Editing a minibinder against MxaH

The target was the MxaH protein from Methylocystaceae, or possibly one domain of it: MMFQYSLIKKMWGPAIIIAGLFLVGCDDDPAPQKQPEAPAALRRDKPVSELPWLQVKDKVDPADWLASREDEESAPEARKDAARDIRRTLVEADGRFYEGQRMIANRAVQVEAMLRENGIKESARSVIEALSGIAQPGEHAGFGETCQHYVTSRVQGLSRPDALALLKRKGLPAPVESDER

Our starting point was a minibinder of 69 residues: DEEEEKKLFKLSLEAYKEVEKYAIKKDIDILLPYYKDGHFYIKVVADDEDIKKINKKFKEILDKKLKKQ

Modelled complex:
């Protein structure tokens, strides 16, 4: 499933949505890059750090996954400490955003990749910590939309503190536009 | 026709937000949308069956928004 979006930022050209029906990440998904590269019997040998994204079926704790990605060579004890810290951070984020911990972790990894592709080094853990720090408990803001604004500001050249201050001043995106009625 | 393209992009983002709520309700993870070569992409972290559900839902929502415009 790892269709890494090719990131040539040609321009902000608004797109013709005609190919919006082209939203079939699955065109590449069944292509030989899905995470089960081996028969089912061999999937249990796959290290957690090699999972490109977490799915419900992986039954992997998001904190353990994020910790394993930070340092593949770290000693087991240091990895346990990192996972414990990340787990605390994810619990806090879950209480401030409407997304669950797995979705927050996946989106933070996506943001880490987006920033890296633009020459900005910041870990998924750091992103979660930063955005949680400006959200209010119980606010249930949108983590995904907040990420989009954060990435935009950082790519435009704002430092981490300046990007966060801007987000806090403008107010975090709310999920209030549920028009289920 | 730059104005029409902006409108279409705005409606796609609105449709994405509604699809996100549907995905959360179904315990299906979707990632942030992105642009590439004039196309609006949504990456779905799921098996093929759930990906099809998300694509169908997005098309339904977007079609409704386009008819209302």
């Amino acid at each position: 499933m790892m269709f890494q979006y090719s990131l040539i930022k040609k321009m902000w050209g608004p797109a013709i949505i005609i190919a919006g029906l082209f939203l079939v990440g699955c065109d590449d998904d069944p292509a030989p890059q899905k995470q089960p590269e081996a028969p089912a019997a061999l999937r249990r040998d796959k290290p957690v750090s090699e999972l490109p994204w977490l799915q419900v079926k992986d039954k992997v704790d998001p904190a353990d996954w994020l910790a394993s990605r930070e340092d593949e060579e770290s000693a087991p004890e240091a990895r346990k400490d990192a996972a414990r810290d990340i787990r605390r951070t994810l619990v806090e984020a879950d209480g401030r955003f409407y997304e669950g911990q797995r979705m927050i972790a996946n989106r933070a990894v996506q943001v880490e990749a987006m920033l890296r592709e633009n020459g900005i080094k910041e870990s998924a853990r750091s992103v979660i910590e930063a955005l949680s720090g400006i959200a209010q408990p119980g606010e249930h803001a949108g983590f995904g939309e907040t990420c989009q604004h954060y990435v935009t500001s950082r790519v435009q050249g704002l430092s981490r503190p300046d990007a966060l201050a801007l987000l806090k001043r403008k107010g975090l995106p709310a999920p209030v536009e549920s028009d289920e009625r | 026709d730059e104005e029409e393209e902006k409108k279409l992009f705005k409606l796609s983002l609105e449709a994405y937000k509604e699809v996100e709520k549907y995905a959360i309700k179904k315990d299906i993870d979707i990632l942030l949308p992105y642009y590439k070569d004039g196309h609006f992409y949504i990456k779905v972290v799921a098996d093929d069956e759930d990906i099809k559900k998300i694509n169908k839902k997005f098309k339904e929502i977007l079609d409704k928004k386009l008819k209302k415009q």

Let's first look at the site. The binder's first helix lay against the target's Y98, M103, R107 and E145. The loop that followed ran past the target's R102, N106, Q110 and Q148, and the binder's second strand reached toward the target's M2, W53 and Q55.

All the structures and effects you'll hear about were computed from a model of the interface, and none was measured. Each mutant was compared with the best design up to that point, which I'll call the template.

The binder bearing E20V and L31M was predicted to stick to the target far worse than the template. In the first helix, E20 had hydrogen bonded to and packed against the target's Y98 and formed a salt bridge with R107. Valine gave all that up and touched V176 instead, while the binder's Y16 and K17 lost their polar contacts. In the loop, methionine kept leucine's partners, the target's W53, N106 and Q110, and added R107. I would suspect the missing carboxylate, though the edits came together.

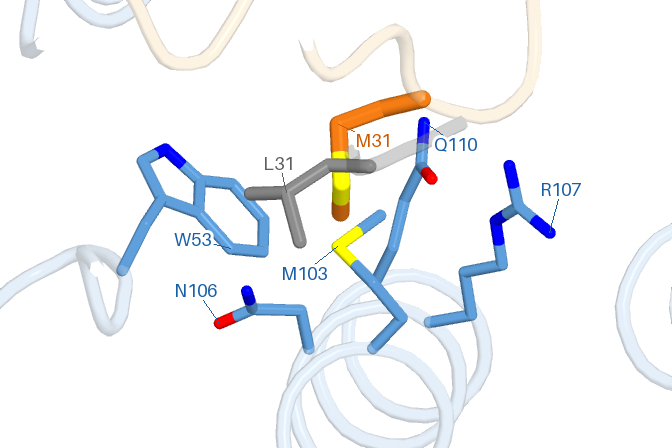
L31M beside the target's W53, N106, R107 and Q110, with the old side chain gray, the new one orange and target residues blue. These views use one predicted model apiece and draw its polar contacts as dashes; the text goes by what most predictions agree on, which may be fewer bonds.

For this binder, Y41A was predicted to hinder binding. The tyrosine, on the second strand, had no consistent target contact, and the alanine touched the target's I18. The binder shifted, however, and its E20 and D29 stopped packing against the target's Y98 and M103, respectively. Perhaps the ring had been supporting the binder's own fold.

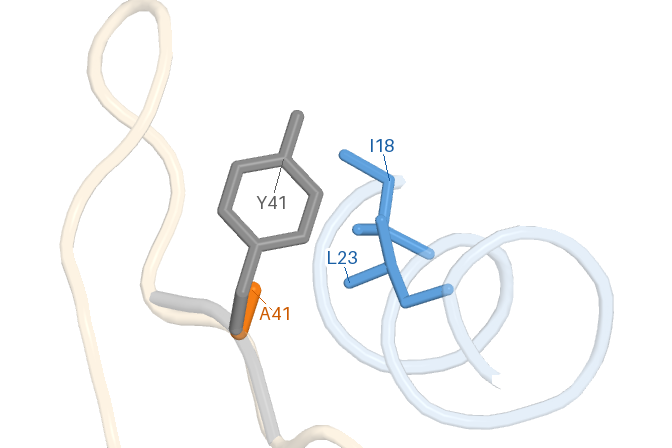
Y41A near the target's I18 and L23, with the old binder overlaid on the new pose.

For binding to the target, S12I was computed to be beneficial. Neither residue at this first-helix position held a steady contact, so the gain had no direct explanation. The pose moved, and the binder's D27 picked up a backbone hydrogen bond with the target's R102. S12I went into the template.

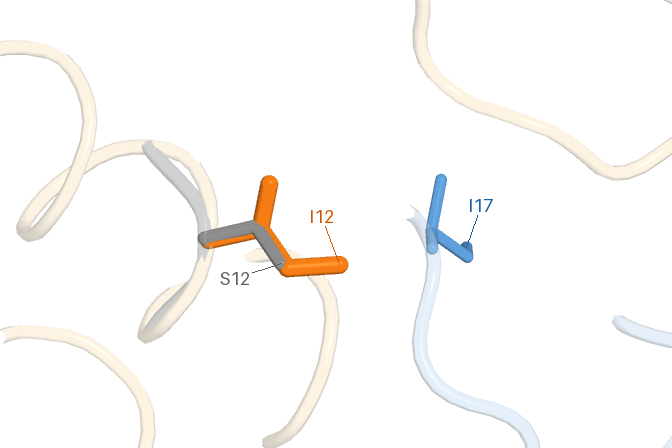
S12I near the target's I17, with the old binder overlaid on the new pose.

The mutant carrying F9Y and E20A was expected to hold the target far less well than the template. In the first helix, F9 had rested against the target's L7, and E20 had still engaged Y98 and R107. The model could not place this mutant reliably, so there were no new contacts to read. Either a hydroxyl beside a hydrophobic partner or the loss of the acid could have been responsible.

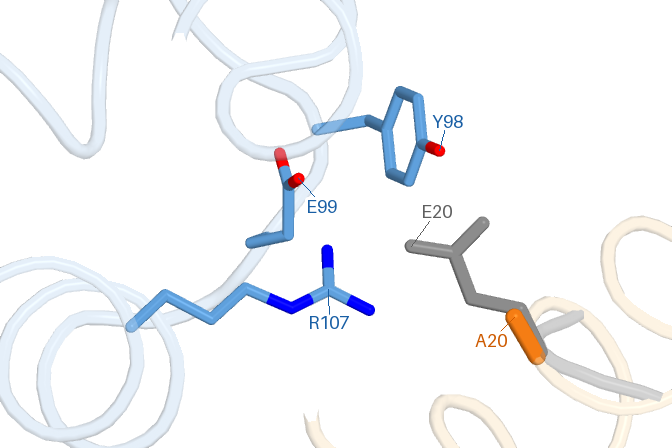
E20A with the target's Y98, E99 and R107, the mutant overlaid on the earlier pose.

D47L was predicted to hinder binding severely. This loop aspartate, just beyond the second strand, had only grazed the target's Q55 and K57. Leucine packed against K57, and in the shifted pose the binder's P33 met Q148. But the binder's D27 lost its backbone bond with the target's R102, and its D29 no longer packed there. The new contacts apparently did not make up for the looser hold on that arginine.

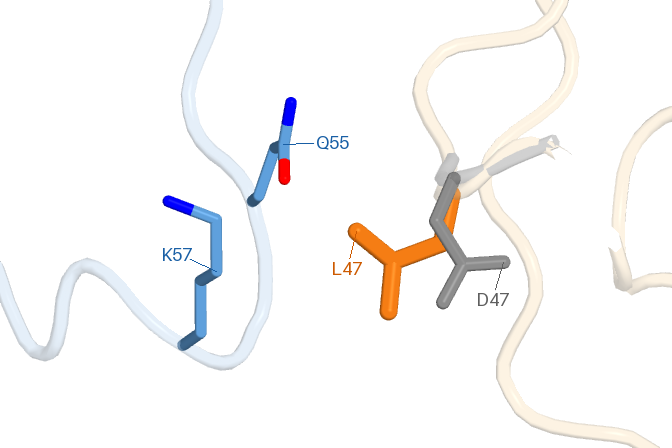
D47L beside the target's Q55 and K57, with the old binder overlaid on the new pose.

For modelled binding, V45L was beneficial. At the end of the second strand, valine had lain against the target's W53 and Q55. Leucine stayed on W53 and, as the pose adjusted, traded Q55 for N106. Its extra reach probably filled the space beside the tryptophan better. V45L joined S12I in the template.

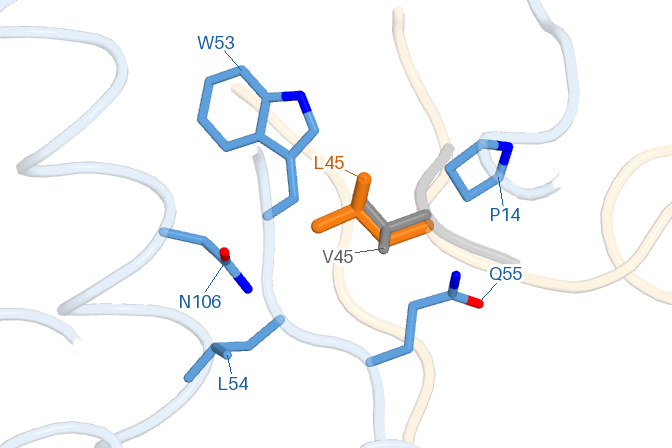
V45L among the target's W53, L54, Q55 and N106, with the old binder overlaid on the new pose.

The binder bearing A46S and D48E was predicted to stick less well than this template. Loop position 46 brushed the target's Q55 as either residue, and position 48, in the second helix, had no regular partner before or after. The visible damage lay elsewhere: the binder shifted, and its D27 and D29 lost contacts with the target's R102 and N106.

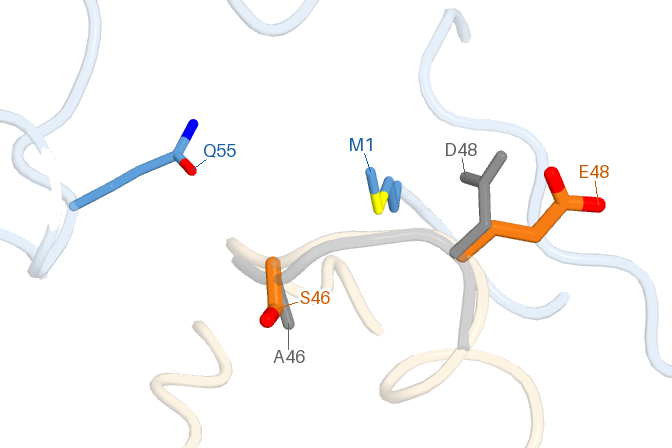
A46S and D48E near the target's M1 and Q55, with the old binder overlaid on the new pose.

On its own, A46S greatly hindered predicted binding. Serine lost even alanine's light touch on the target's Q55. The binder's E20 stopped packing against Y98, and its D27 lost the backbone bond with R102. So this small edit was enough to do harm, perhaps by changing the loop's shape. The contacts did not explain why it cost less alongside D48E.

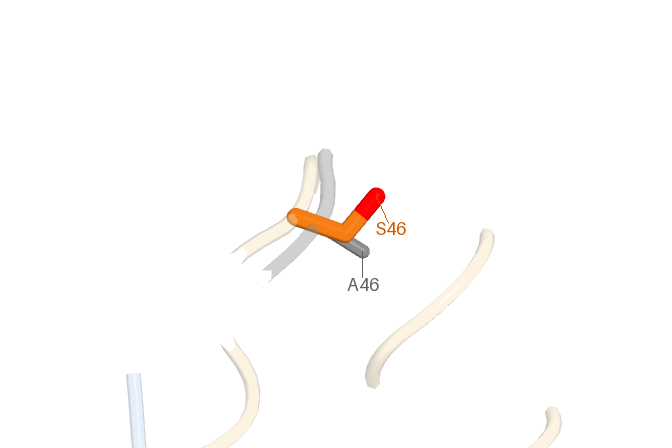
A46S, with the old binder overlaid on the new pose and no target residue close enough to draw.

For binding to the target, E20K was computed to be highly detrimental. Where glutamate had paired with the target's R107 and bonded to Y98, lysine put a positive charge near the arginine and turned to E145 and V176. The binder's K17 lost its own salt bridge with E145, and its Y16 and I24 let go of R107 and Y98. A new bridge from the binder's D29 to R107 did not rescue it. This single edit, like both pairs that had removed E20, suggested that the spot suited an acid, even with the target's E99 nearby.

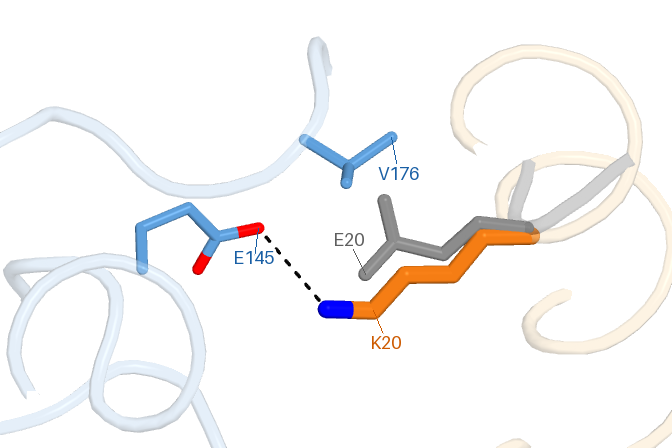
E20K with the target's E145 and V176, the old binder overlaid on the new pose.

The mutant with L45D was expected to bind far more weakly than the template. Leucine had nestled against the target's W53 and N106, whereas with aspartate the model found no convincing arrangement. Burying a charge against a tryptophan means stripping away its water, which was a likely cost here.

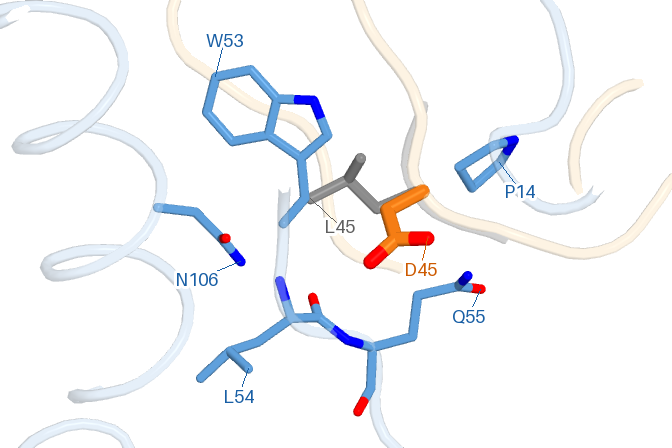
L45D with the target's W53, L54, Q55 and N106, the mutant overlaid on the earlier pose.

Together, H39N and K43P were predicted to hinder binding badly. Both sat on the second strand, where H39 had packed against the target's S6 and K43 against W53. Asparagine merely skimmed the target's K9, and proline skimmed F3 and Q110. The binder's D27 and D29 also lost contacts. Proline fits poorly in a strand, but this pair could not tell us how to divide the blame.

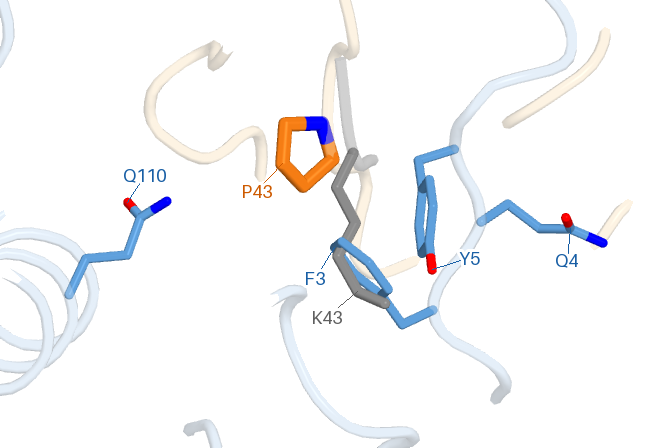
K43P near the target's F3, Q4, Y5 and Q110, with the old binder overlaid on the new pose.

For predicted binding, I24F with D48E was detrimental. In the first helix, I24 had fitted against the target's Y98 and M103, while phenylalanine made only glancing contact with Y98. The binder's neighboring E20 and K21 lost packing too. Position 48 again had no steady partner. The ring may have been too bulky, although it was never tried alone.

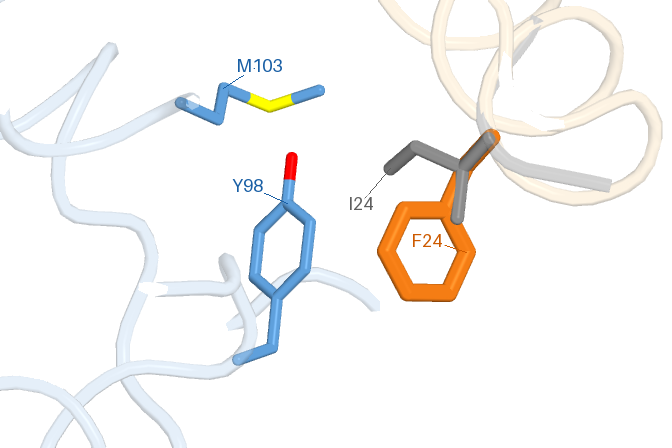
I24F beside the target's Y98 and M103, with the old binder overlaid on the new pose.

The binder bearing I51A and N55K was predicted to stick better than the template. Neither of these second-helix positions had held a steady contact in that template. Now alanine packed against the target's M1, and lysine against F3. The binder's K43 and F58 also reached M2 and F3, and its P33 gained a backbone hydrogen bond with Q148. Plausibly the smaller residue made room for the target's N-terminus while lysine's long carbon chain covered the ring. Neither edit was tested separately, and both were carried forward.

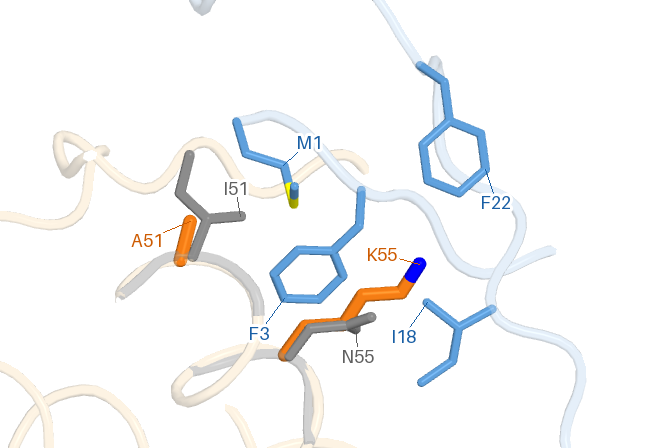
I51A and N55K with the target's M1, F3, I18 and F22, the old binder overlaid on the new pose.

For this binder, D29H was computed to hinder binding severely. The loop aspartate had packed against the target's R102 and M103, formed a salt bridge with R102, and hydrogen bonded to N106 and the M103 backbone. With histidine, no trustworthy pose emerged. A larger, mostly neutral ring presumably could not reproduce that network.

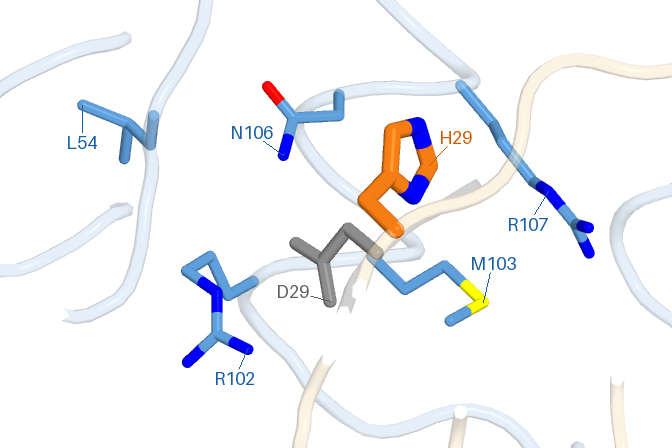
D29H with the target's R102, M103, N106 and R107, the mutant overlaid on the earlier pose.

For binding to the target, I30L with D63W was predicted to be about neutral. Loop position 30 bonded to the target's R107 through its backbone, which leucine did just as isoleucine had. Position 63, in the second helix, found no lasting partner as either residue. The binder's I12, K21 and F58 lost some packing at little apparent cost, and the template stayed as it was.

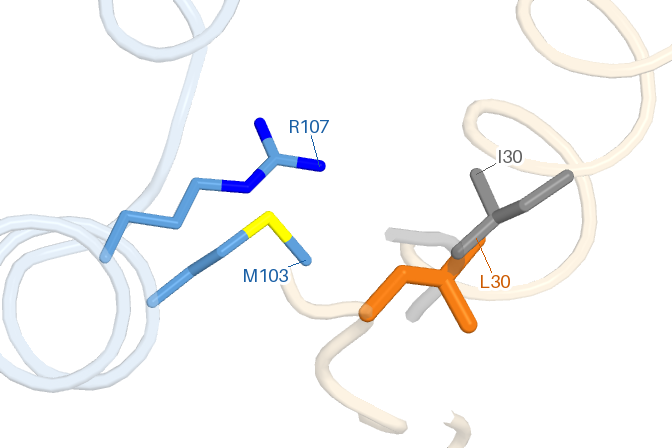
I30L beside the target's M103 and R107.

The mutant carrying D29E was expected to stick far worse than the template. Glutamate kept the salt bridge with the target's R102 and the hydrogen bond to N106, but lost the packing on R102 and the bond to the M103 backbone. The binder shifted, bringing its Y34 onto the target's M114 and taking its E20 away from Y98. Taken with the histidine result, this suggested that length mattered here as well as charge.

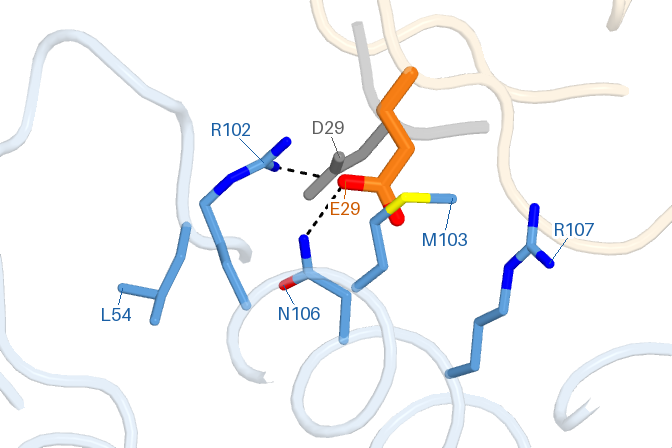
D29E among the target's R102, M103, N106 and R107.

By itself, K43P was predicted to hinder binding. In this template the strand's lysine had lain against the target's M2, D29 and W53. Proline only brushed the target's I8, and the binder took up a different pose altogether. Losing a long side chain and a backbone hydrogen bond donor probably both counted.

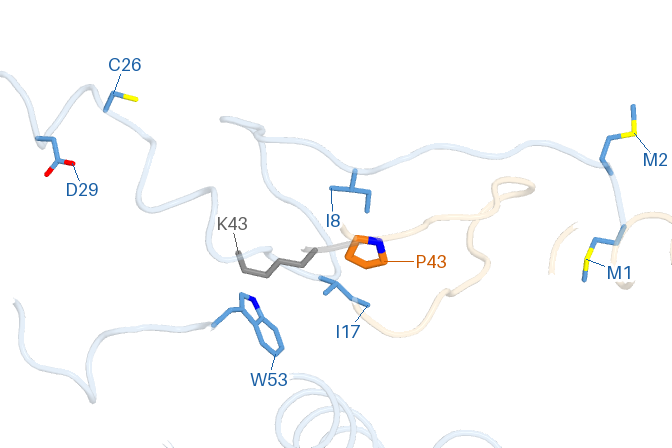
K43P with the target's M2, I8, D29 and W53.

For modelled binding, L45Y was strongly detrimental. Leucine's contacts with the target's W53 and N106 vanished, and tyrosine found no stable replacement. The binder slid, so that its L31 and Y34 met the target's M114, while its F9 left L7 and its E20 left Y98. The ring was probably too large for a space that had accepted valine and favored leucine.

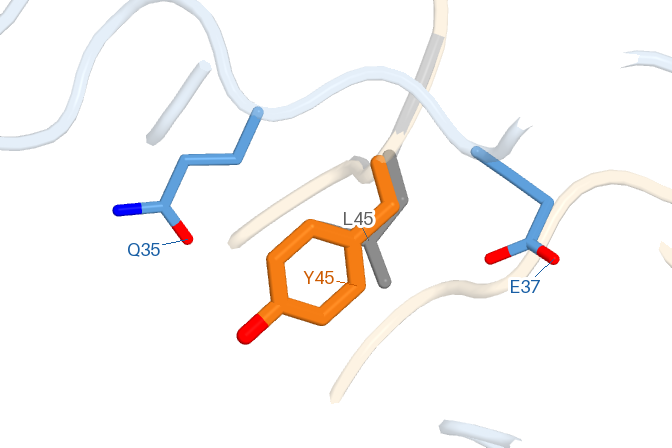
L45Y near the target's Q35 and E37, with the old binder overlaid on the new pose.

The best design overall therefore carried S12I, V45L, I51A and N55K, and its predicted binding was far better than the starting design's: DEEEEKKLFKLILEAYKEVEKYAIKKDIDILLPYYKDGHFYIKVLADDEDAKKIKKKFKEILDKKLKKQ

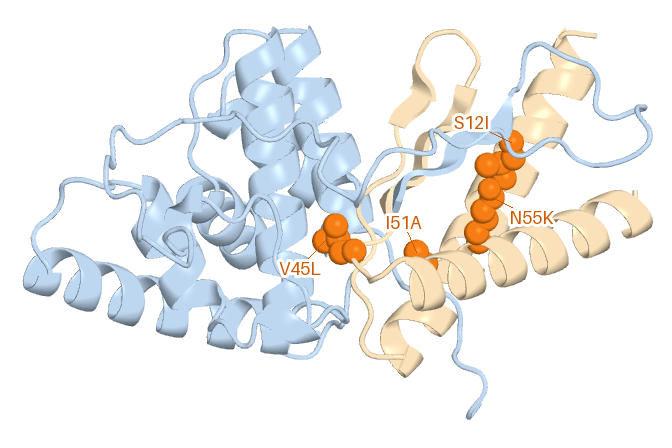
The final complex, with the target pale blue, the binder pale orange and the side chains that differ from the start as orange spheres.

So what did this target want? In the confidently modelled final complex, the binder's G38, F40, I42 and V44 paired backbone to backbone with the target's N-terminal stretch, from L7 back to M1. The binder's L8, F9 and I12 covered the target's L7, and its A51, K55 and F58 covered M1 and F3. The predictions favored keeping that strand intact, with Y41 and K43 in place, and surrounding it with nonpolar surface.

Against the target's helices, they favored glutamate at binder position 20, facing Y98 and R107, and specifically aspartate at 29, facing R102, M103 and N106. They favored a medium-sized aliphatic residue at 45, with leucine the best of those tried against W53, and more tentatively isoleucine at 24. They argued against a positive charge at 20, a longer side chain at 29, an acid or aromatic ring at 45, and proline at 43. They also favored leaving A46 and D47 alone, since even these residues at the rim seemed to affect how the rest of the binder sat.